# Fitting a minibinder to a lysine-arginine-ornithine-binding protein

The surface our binder covers includes a short helix rich in small side chains, the edge of a strand, and a scattering of charged residues. It belongs to the lysine-arginine-ornithine-binding periplasmic protein of Buttiauxella, and the 93-residue minibinder meets it with its second and third helices. All structures and binding changes here are computed, not measured in the lab.

Target sequence: MNKYVAGVCGLLALTVCQAVGAQTLRFGTDPTYPPYESKKPDGSLVGLDIAIGNEICKTAGVTCQWVESGFDGLIPGLNAKKFDAVISSMAPNAQRQKVIDFSQTLYEDDSRLISAKNAPLKPDSASLSGKNVGVLQGSVQAKYADAKWRSQGANVTEYPDQQSIYGDLANGRLDATFVVATSGQSAFLDQPIGKEYAFSGEPVKDPMLSANSAIGVRKGDEQTLKLINDALTKMTQDGTVARLEKEYLGKH

Starting binder: GSDDDDDDGDRDYYRRRYRELLRIVFNPRMSPYDRIRVLLDARDDLMVEMAAEDDDDRQELQAALIDRIRAISYALQRGDRAGENAIYAAIDQ

Computed backbone of the complex, before any changes:
Amino acid sequence: MNKYVAGVCGLLALTVCQAVGAQTLRFGTDPTYPPYESKKPDGSLVGLDIAIGNEICKTAGVTCQWVESGFDGLIPGLNAKKFDAVISSMAPNAQRQKVIDFSQTLYEDDSRLISAKNAPLKPDSASLSGKNVGVLQGSVQAKYADAKWRSQGANVTEYPDQQSIYGDLANGRLDATFVVATSGQSAFLDQPIGKEYAFSGEPVKDPMLSANSAIGVRKGDEQTLKLINDALTKMTQDGTVARLEKEYLGKH
Amino acid sequence: GSDDDDDDGDRDYYRRRYRELLRIVFNPRMSPYDRIRVLLDARDDLMVEMAAEDDDDRQELQAALIDRIRAISYALQRGDRAGENAIYAAIDQ
């Protein structure tokens, strides 16, 4: 194959056509985080991140495949080549950027505390000392809570999935959770199980809590990164990103 | 590395790392906070190590160790009777 490709670079149409027509982009995602990524009862994936990933593949002319993983397993799975990119409400930060590369920003969202309406807490160490706080394993919220709150007396538990956190919050095992605001609203506060709860205090602003989300690729995979960024640029310029954001986030 | 025997030596190495971690964490004098800190730090170090690893077999061993640390850490963080039983089961391994 390589001899044919090298020998016929003047006939690049043959090589380019085969490479383009055979290319597959595999996205890893943790589909437990509506409205960004979740799984319908029939098993199909839905959410803003899913729609963006599918549109990237359409725009780039490649086949999409989806690989499900727990959130904490996404970066290891990417580097073990179980998939080619990660799209899962993942914020770039200094630690992650040492081990993977990120696309341009997809969207921004705040980090907020949720606690009971009748006993509201604040997102600070004084209020949370001695309290049970659930955070998603591997998230920037988990790293923030560990550094700022666990060190000051909060009982922080890193959960393998956000839905389990909401269950333990509603059954009284937890006093609070710290989560991406849009997801906390859609997945919990807007649901019957969350009716006794609310966002508590102000959104937390900190460099550890990058407000943006982006697509991760293996460090040095310039071809995949370029394919993704070129598609995202086209989708931003033609209004596709704005339309998808309105469809998945604008009604909540 | 690239030899067939490297995989057996790698497996023993990661098994020994796990047993040494358990010995440290379950020292009777260690506080609950310190146990969780040691486990989370070990997990984070392994995730950085795995991200830099280019050998697929070693990556799988690193991922397996991360999973075991995850399970124990989660059980300790919950602090319930089911978590205590899971810890004793993991020690017996």
């Amino acid at each position: 194959m390589n001899k044919y490709v090298a020998g016929v670079c003047g006939l690049l149409a043959l090589t380019v056509c085969q490479a383009v027509g055979a290319q597959t982009l595999r996205f890893g995602t943790d589909p437990t985080y509506p409205p960004y990524e979740s799984k319908k009862p029939d098993g199909s994936l839905v959410g803003l991140d899913i729609a963006i990933g599918n549109e990237i593949c359409k725009t780039a002319g490649v086949t999409c495949q989806w690989v499900e993983s727990g959130f904490d397993g996404l970066i290891p799975g990417l580097n073990a080549k179980k998939f080619d990119a990660v799209i899962s409400s993942m914020a770039p930060n200094a630690q992650r950027q040492k081990v993977i590369d990120f696309s341009q920003t997809l969207y921004e969202d705040d980090s907020r505390l949720i606690s009971a309406k009748n006993a509201p807490l604040k997102p600070d160490s004084a209020s949370l000392s001695g309290k049970n706080v659930g955070v998603l394993q591997g998230s920037v919220q988990a790293k923030y809570a560990d550094a700022k709150w666990r060190s000051q007396g909060a009982n922080v538990t890193e959960y393998p999935d956000q839905q389990s956190i909401y269950g333990d919050l509603a059954n009284g095992r937890l006093d609070a959770t710290f989560v991406v605001a849009t997801s906390g609203q859609s997945a919990f506060l807007d649901q019957p199980i969350g009716k006794e709860y609310a966002f508590s205090g102000e959104p937390v602003k900190d460099p550890m809590l990058s407000a943006n989300s982006a697509i991760g690729v293996r460090k040095g995979d310039e071809q995949t990164l370029k394919l993704i960024n070129d598609a995202l640029t086209k989708m931003t310029q033609d209004g596709t990103v704005a339309r998808l954001e309105k469809e998945y986030l604008g009604k909540h | 590395g690239s030899d067939d025997d490297d995989d057996d030596g790698d497996r023993d190495y990661y098994r020994r790392r796990y047993r040494e971690l358990l010995r440290i964490v379950f020292n009777p004098r260690m506080s609950p906070y310190d146990r969780i800190r040691v486990l989370l730090d070990a997990r984070d170090d392994l995730m950085v190590e795995m991200a830099a690893e280019d050998d697929d077999d070693r990556q799988e061993l690193q991922a397996a160790l991360i999973d075991r640390i995850r399970a124990i850490s989660y059980a300790l963080q919950r602090g319930d009777r089911a978590g205590e039983n899971a810890i004793y089961a993991a020690i017996d391994q």

Every mutation is in the binder. Each mutant is made from, and compared with, the template, meaning the best design so far.

## Around target Val99 and Pro76

Problem: Binder Ala51 touches target Val99, while binder Arg78 forms a salt bridge with target Asp168 and a backbone hydrogen bond to target Arg173. After A51V+R78K, does predicted binding go down?

Solution: Yes, sharply. The mutant has no reliable docked position. Branched valine may crowd Val99, or lysine may not replace arginine's reach, but the effects cannot be separated.

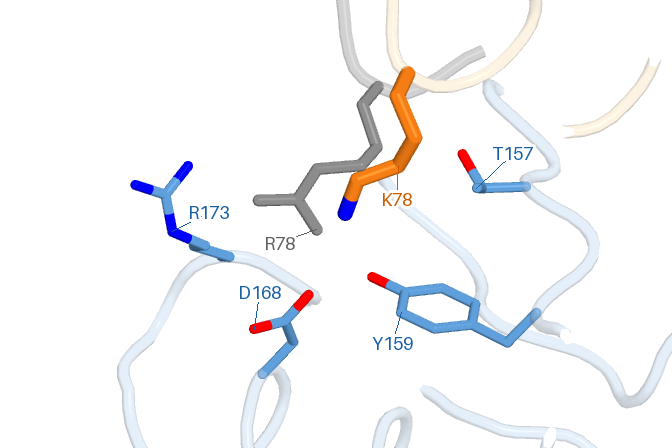
R78K near target Asp168 and Arg173, with the old side chain gray, the new one orange and target residues blue. The close-ups each come from a single predicted structure, whose polar contacts are dashed; the description keeps to bonds found in a majority of the models.

Problem: Binder Met50 rests against target Pro76, and binder Ala63 has no lasting contact. The claim is that M50L+A63Y is a better predicted binder than the template. Agree or disagree?

Solution: Agree, by a wide margin, and it becomes the template. Leu50 touches target Pro76 and Asn79, while Tyr63 covers target Pro76, Gly77, Ala80 and Lys82. Binder Glu60 also gains a salt bridge to Lys82. The small residues of this target helix probably leave room for a broad ring, though the credit belongs to both mutations together.

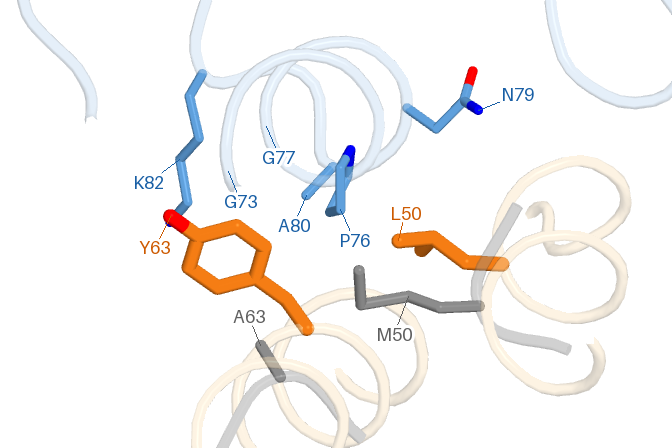
M50L+A63Y beside target Pro76, Gly77, Asn79, Ala80 and Lys82.

Problem: Binder Leu50 now meets target Pro76 and Asn79, and binder Ala51 still meets target Val99. Would L50A+A51D be worth keeping?

Solution: No, predicted binding collapses, and the binder cannot be placed with confidence. Trimming leucine likely removes nonpolar contact, while aspartate brings a charge against a valine that cannot compensate for it.

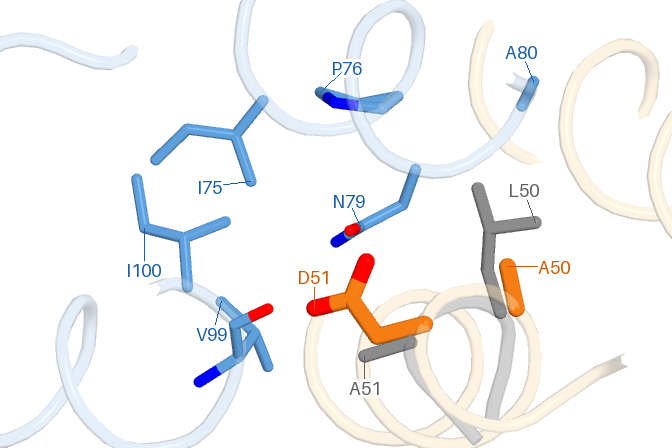
L50A+A51D, laid onto the template's pose, near target Pro76, Asn79 and Val99.

## Target Glu158 and the Pro76 helix

Problem: Binder Leu40 only grazes target Asp146 and Glu158. Does L40Y lower predicted binding?

Solution: No, it raises it, and this mutant becomes the template. Tyr40 lies against Glu158 and hydrogen-bonds to it, although some contacts elsewhere disappear. This lone mutation earns the credit, probably because tyrosine offers both a ring and a hydrogen-bond donor to an acidic patch.

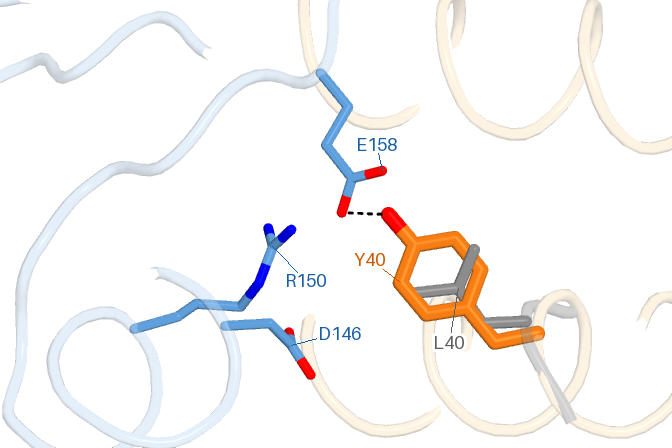
L40Y among target Asp146, Arg150 and Glu158.

Problem: Binder Leu50 contacts target Pro76, Asn79 and Ala80, and binder Tyr74 lies across target Thr157, Tyr159 and Pro160. Suppose someone claims that L50K+Y74S improves on the template. Do you agree?

Solution: Disagree; it is predicted to bind far worse, with no dependable arrangement of the complex. Lysine puts a charge on a mostly nonpolar patch, and serine is probably too small to cover the strand. Either could be responsible.

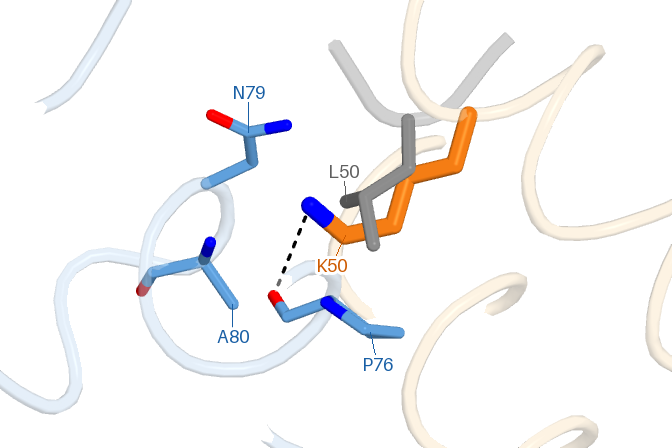
L50K beside target Pro76, Asn79 and Ala80.

Problem: Binder Tyr40 hydrogen-bonds to target Glu158, and binder Gln59 touches target Ala80. If Y40W+Q59H were adopted, would it help?

Solution: No, predicted binding declines. Trp40 spreads over target Asp146, Arg150 and Glu158 but lacks the hydrogen bond, and His59 touches target Ala80 and Lys81. Tryptophan may fit less well than tyrosine, though histidine could share the blame.

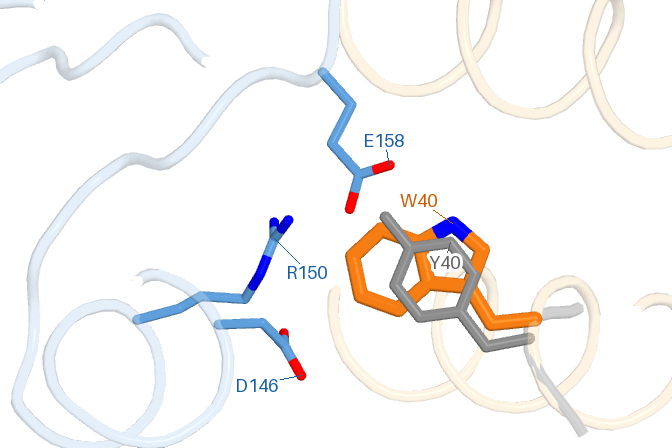
Y40W against target Asp146, Arg150 and Glu158.

Problem: Binder Glu60 pairs with target Lys82, and binder Ile66 leans on target Pro76. Does predicted binding fall after E60L+I66V?

Solution: Yes, steeply. Leu60 scarcely reaches Lys82, while Val66 still touches Pro76. Losing the salt bridge is a plausible cause, as is a looser fit from the shorter valine.

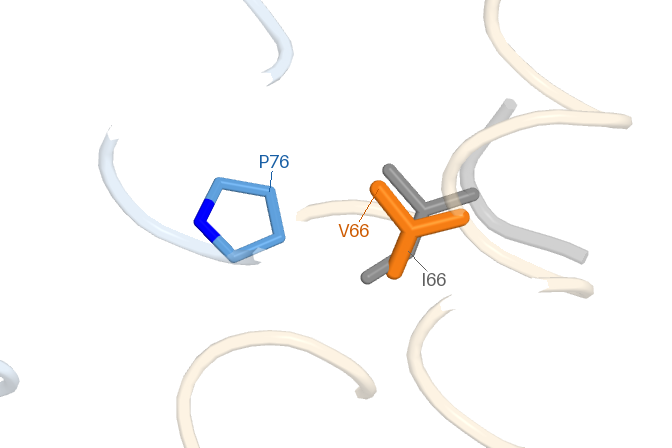
I66V next to target Pro76.

Problem: Binder Tyr40 bonds to target Glu158, and binder Ala51 sits against target Val99. Agree or disagree that Y40F+A51D beats the template?

Solution: Disagree; the prediction is far worse and yields no trustworthy pose. Phenylalanine lacks tyrosine's hydroxyl, but A51D also appeared in an earlier large drop, so this mutant cannot tell us what the hydroxyl is worth.

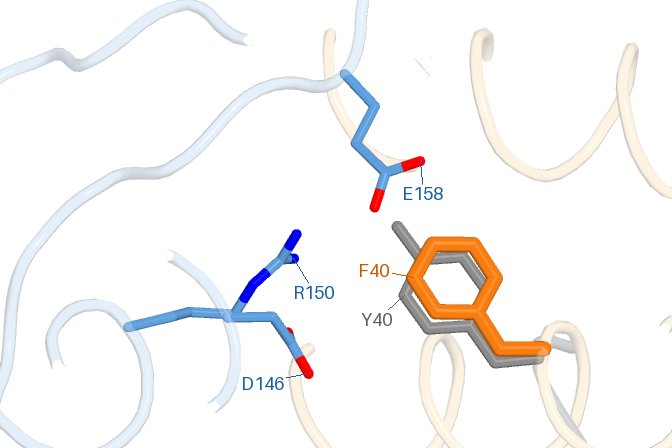
Y40F near target Asp146, Arg150 and Glu158.

Problem: Return to binder Glu60, paired with target Lys82, and binder Ile66, on target Pro76. Is E60F+I66M worth adopting?

Solution: No, computed binding weakens. Phe60 finds no lasting partner, while Met66 stays on Pro76. Both mutants at position 60 lose the salt bridge, which suggests it matters, but both also replace Ile66.

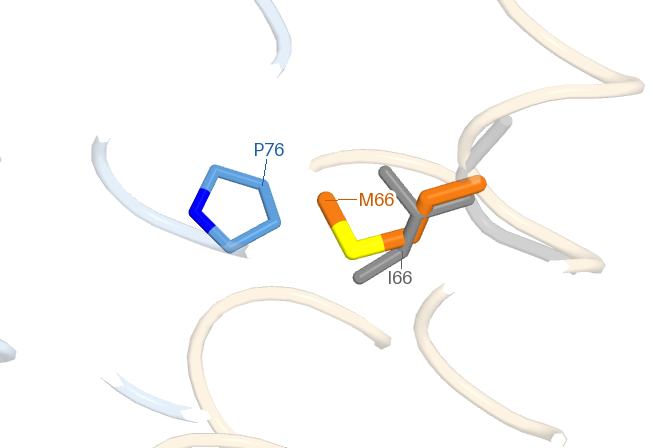
I66M next to target Pro76.

## Target Gly73 and the Asp146–Arg150 patch

Problem: Binder Asp67 has no regular contact. Binder Arg70 forms a salt bridge with target Asp72, touches target Gln137 and shares a backbone hydrogen bond with it. Does D67M+R70G reduce predicted binding?

Solution: No, it improves it, giving a new template. Met67 settles against target Gly73, and Gly70 keeps the backbone bond to Gln137 while the salt bridge goes. Nonpolar cover over an exposed glycine, or relief from arginine's bulk, may outweigh that loss. Neither mutation is tested alone.

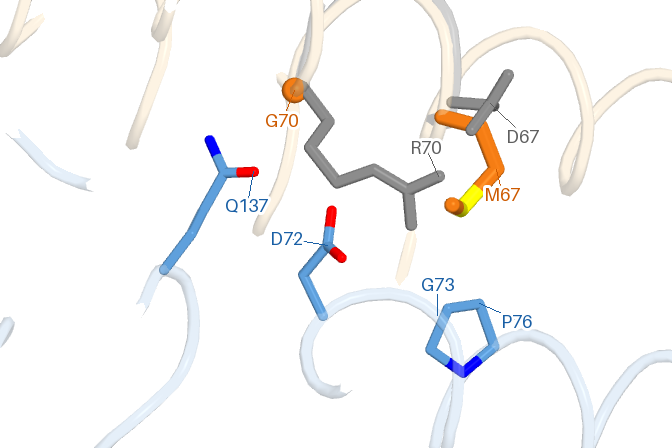
D67M+R70G near target Asp72, Gly73 and Gln137.

Problem: Binder Ile36 touches target Arg150, and binder Met47 touches target Ile75 and Pro76. The claim is that I36V+M47I binds better. Is it so?

Solution: Disagree; the prediction is about equal, so the template stays. Val36 only brushes Arg150, and Ile47 keeps Pro76 while trading Ile75 for target Val99. One nonpolar contact seems to stand in for another.

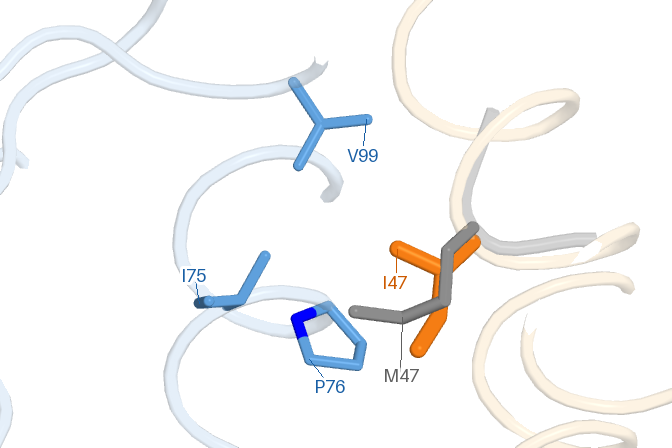
M47I among target Ile75, Pro76 and Val99.

Problem: Binder Tyr40 now touches target Asp146 and hydrogen-bonds to target Arg150 and Glu158, while binder Met67 covers target Gly73. Would Y40R+M67F be worth keeping?

Solution: No, predicted binding drops. Arg40 makes salt bridges with Asp146 and Glu158 but brings its positive charge close to Arg150, and Phe67 still touches Gly73. Repulsion may offset the new pairings, or the rigid ring at 67 may fit less well.

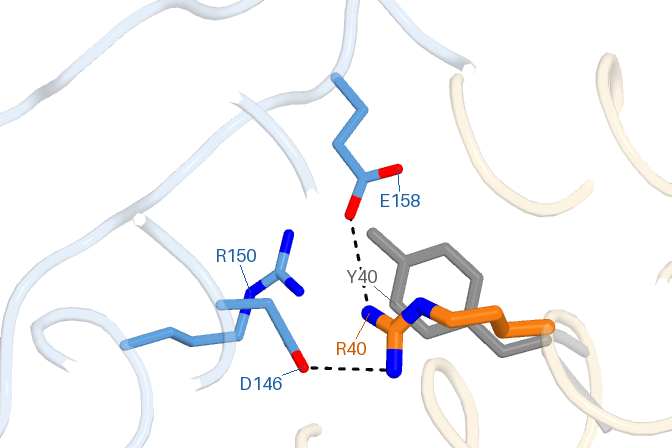
Y40R among target Asp146, Arg150 and Glu158.

Problem: Again binder Tyr40 bonds to target Arg150 and Glu158, and binder Met67 covers target Gly73. Is predicted binding lower after Y40W+M67Y?

Solution: Yes, it goes down. Trp40 hydrogen-bonds to Glu158 but not Arg150, Tyr67 loses hold of Gly73, and binder Arg78 loses its salt bridge to target Asp168. A bond to Glu158 alone does not protect this mutant, so shape at either position probably matters too.

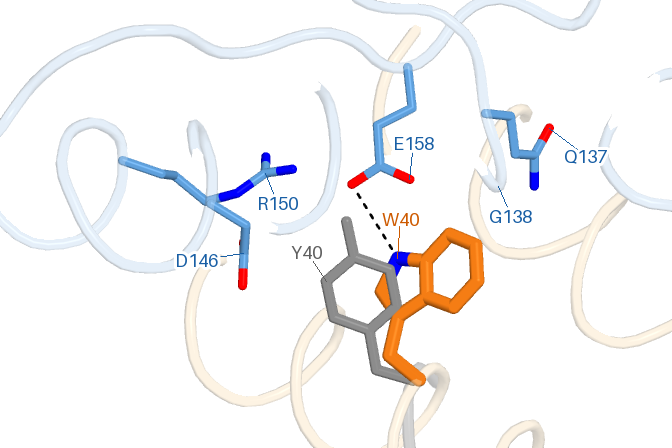
Y40W near target Asp146, Arg150 and Glu158.

## Along the binder's second helix

Problem: Binder Met47 contacts target Ile75 and Pro76, whereas binder Ile91, in the fourth helix, has no steady partner on the target. Agree or disagree that M47I+I91L is the stronger binder?

Solution: Disagree; the two are predicted to be about level, and the template is unchanged. Ile47 again touches Pro76 and target Val99, and Leu91 makes no lasting contact. Position 47 appears to accept either nonpolar side chain.

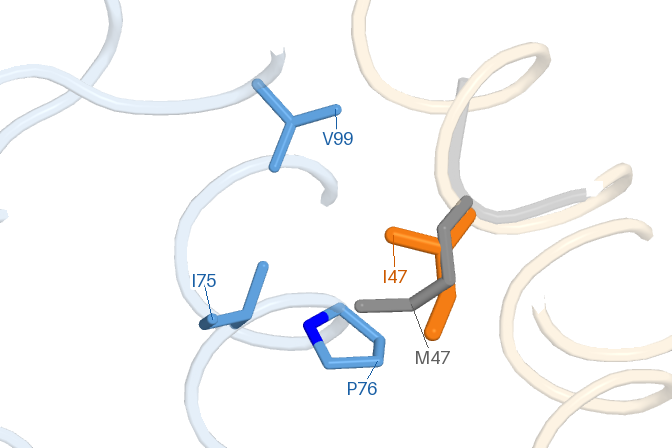
M47I beside target Ile75, Pro76 and Val99.

Problem: Binder Asp44 hydrogen-bonds to target Gln95, and binder Leu50 lies on target Pro76, Asn79 and Ala80. Should D44E+L50A be adopted?

Solution: No, predicted binding falls heavily, leaving the binder's placement uncertain. Every mutant that makes Leu50 small or charged fares this way, which points to lost nonpolar packing, although the longer Glu44 may contribute.

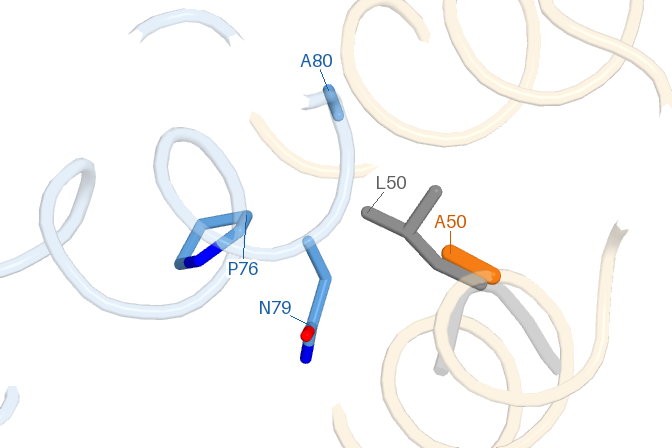
L50A, laid onto the template's pose, near target Pro76, Asn79 and Ala80.

Problem: Binder Gly9, in the first helix, has no consistent target contact, and binder Ile36 touches target Arg150. Does G9D+I36V weaken predicted binding?

Solution: No, it stays roughly level, and we keep the template. Asp9 finds no partner, and Val36 again just skims Arg150. Close contact from position 36 seems dispensable.

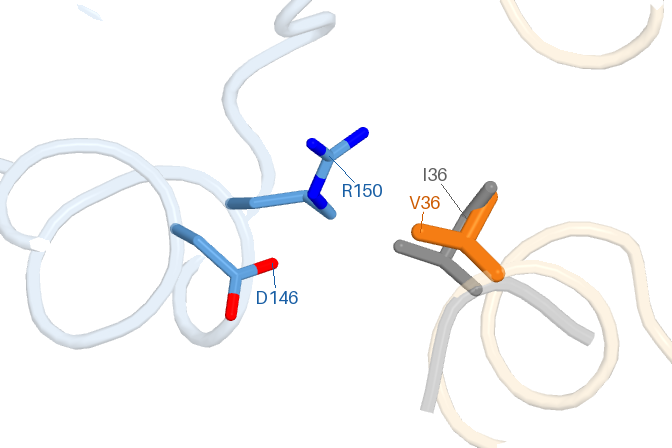
I36V near target Asp146 and Arg150.

Problem: Binder Arg43 lightly brushes target Asp72, Gln137 and Glu158, and binder Ala51 touches target Val99. Someone claims R43L+A51L improves binding. Do you agree?

Solution: Disagree; it is predicted to bind much worse. Leu43 has no stable contact, and Leu51 still touches Val99, so the contacts alone do not explain the size of the drop. Valine, aspartate and leucine at 51 all accompany large losses, suggesting a tight space, though each comes with a second mutation.

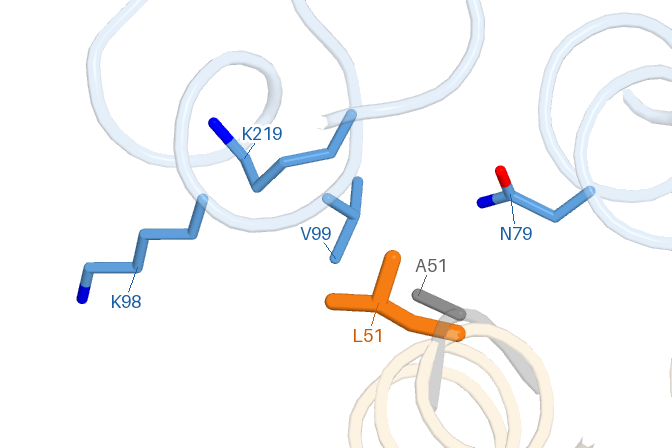
A51L among target Asn79, Lys98, Val99 and Lys219.

## What this target wants

The best design overall carries L40Y+M50L+A63Y+D67M+R70G. It is predicted to bind far better than the starting binder, with a confidently modelled interface.

Final binder: GSDDDDDDGDRDYYRRRYRELLRIVFNPRMSPYDRIRVLYDARDDLMVELAAEDDDDRQELQYALIMRIGAISYALQRGDRAGENAIYAAIDQ

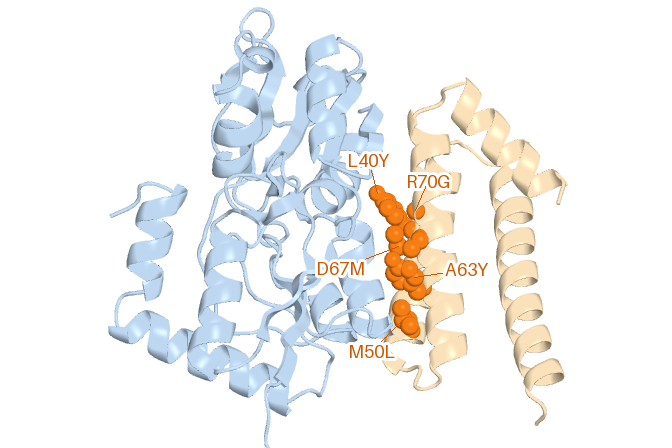
The final complex, with the target pale blue, the binder pale orange and side chains that differ from the start as orange spheres.

The predictions favor nonpolar cover over the target helix from Gly73 to Ala80: binder Leu50, Tyr63, Ile66 and Met67, with methionine or isoleucine at 47. They favor a small alanine at 51 against target Val99, and glycine at 70 when paired with Met67.

Across the interface, they favor binder Tyr40, whose ring and hydroxyl suit target Asp146, Arg150 and Glu158. The best model also keeps binder Tyr74 over target Thr157, Tyr159 and Pro160, binder Glu60 paired with target Lys82, and binder Arg78 paired with target Asp168.

They disfavor small or charged residues at 50, anything tried that is larger than alanine at 51, nonpolar replacements for Glu60, aromatic rings at 67, and tryptophan or arginine at 40. These warnings come from paired mutations, so they are less certain than the predicted gain from Tyr40, the only mutation tested on its own.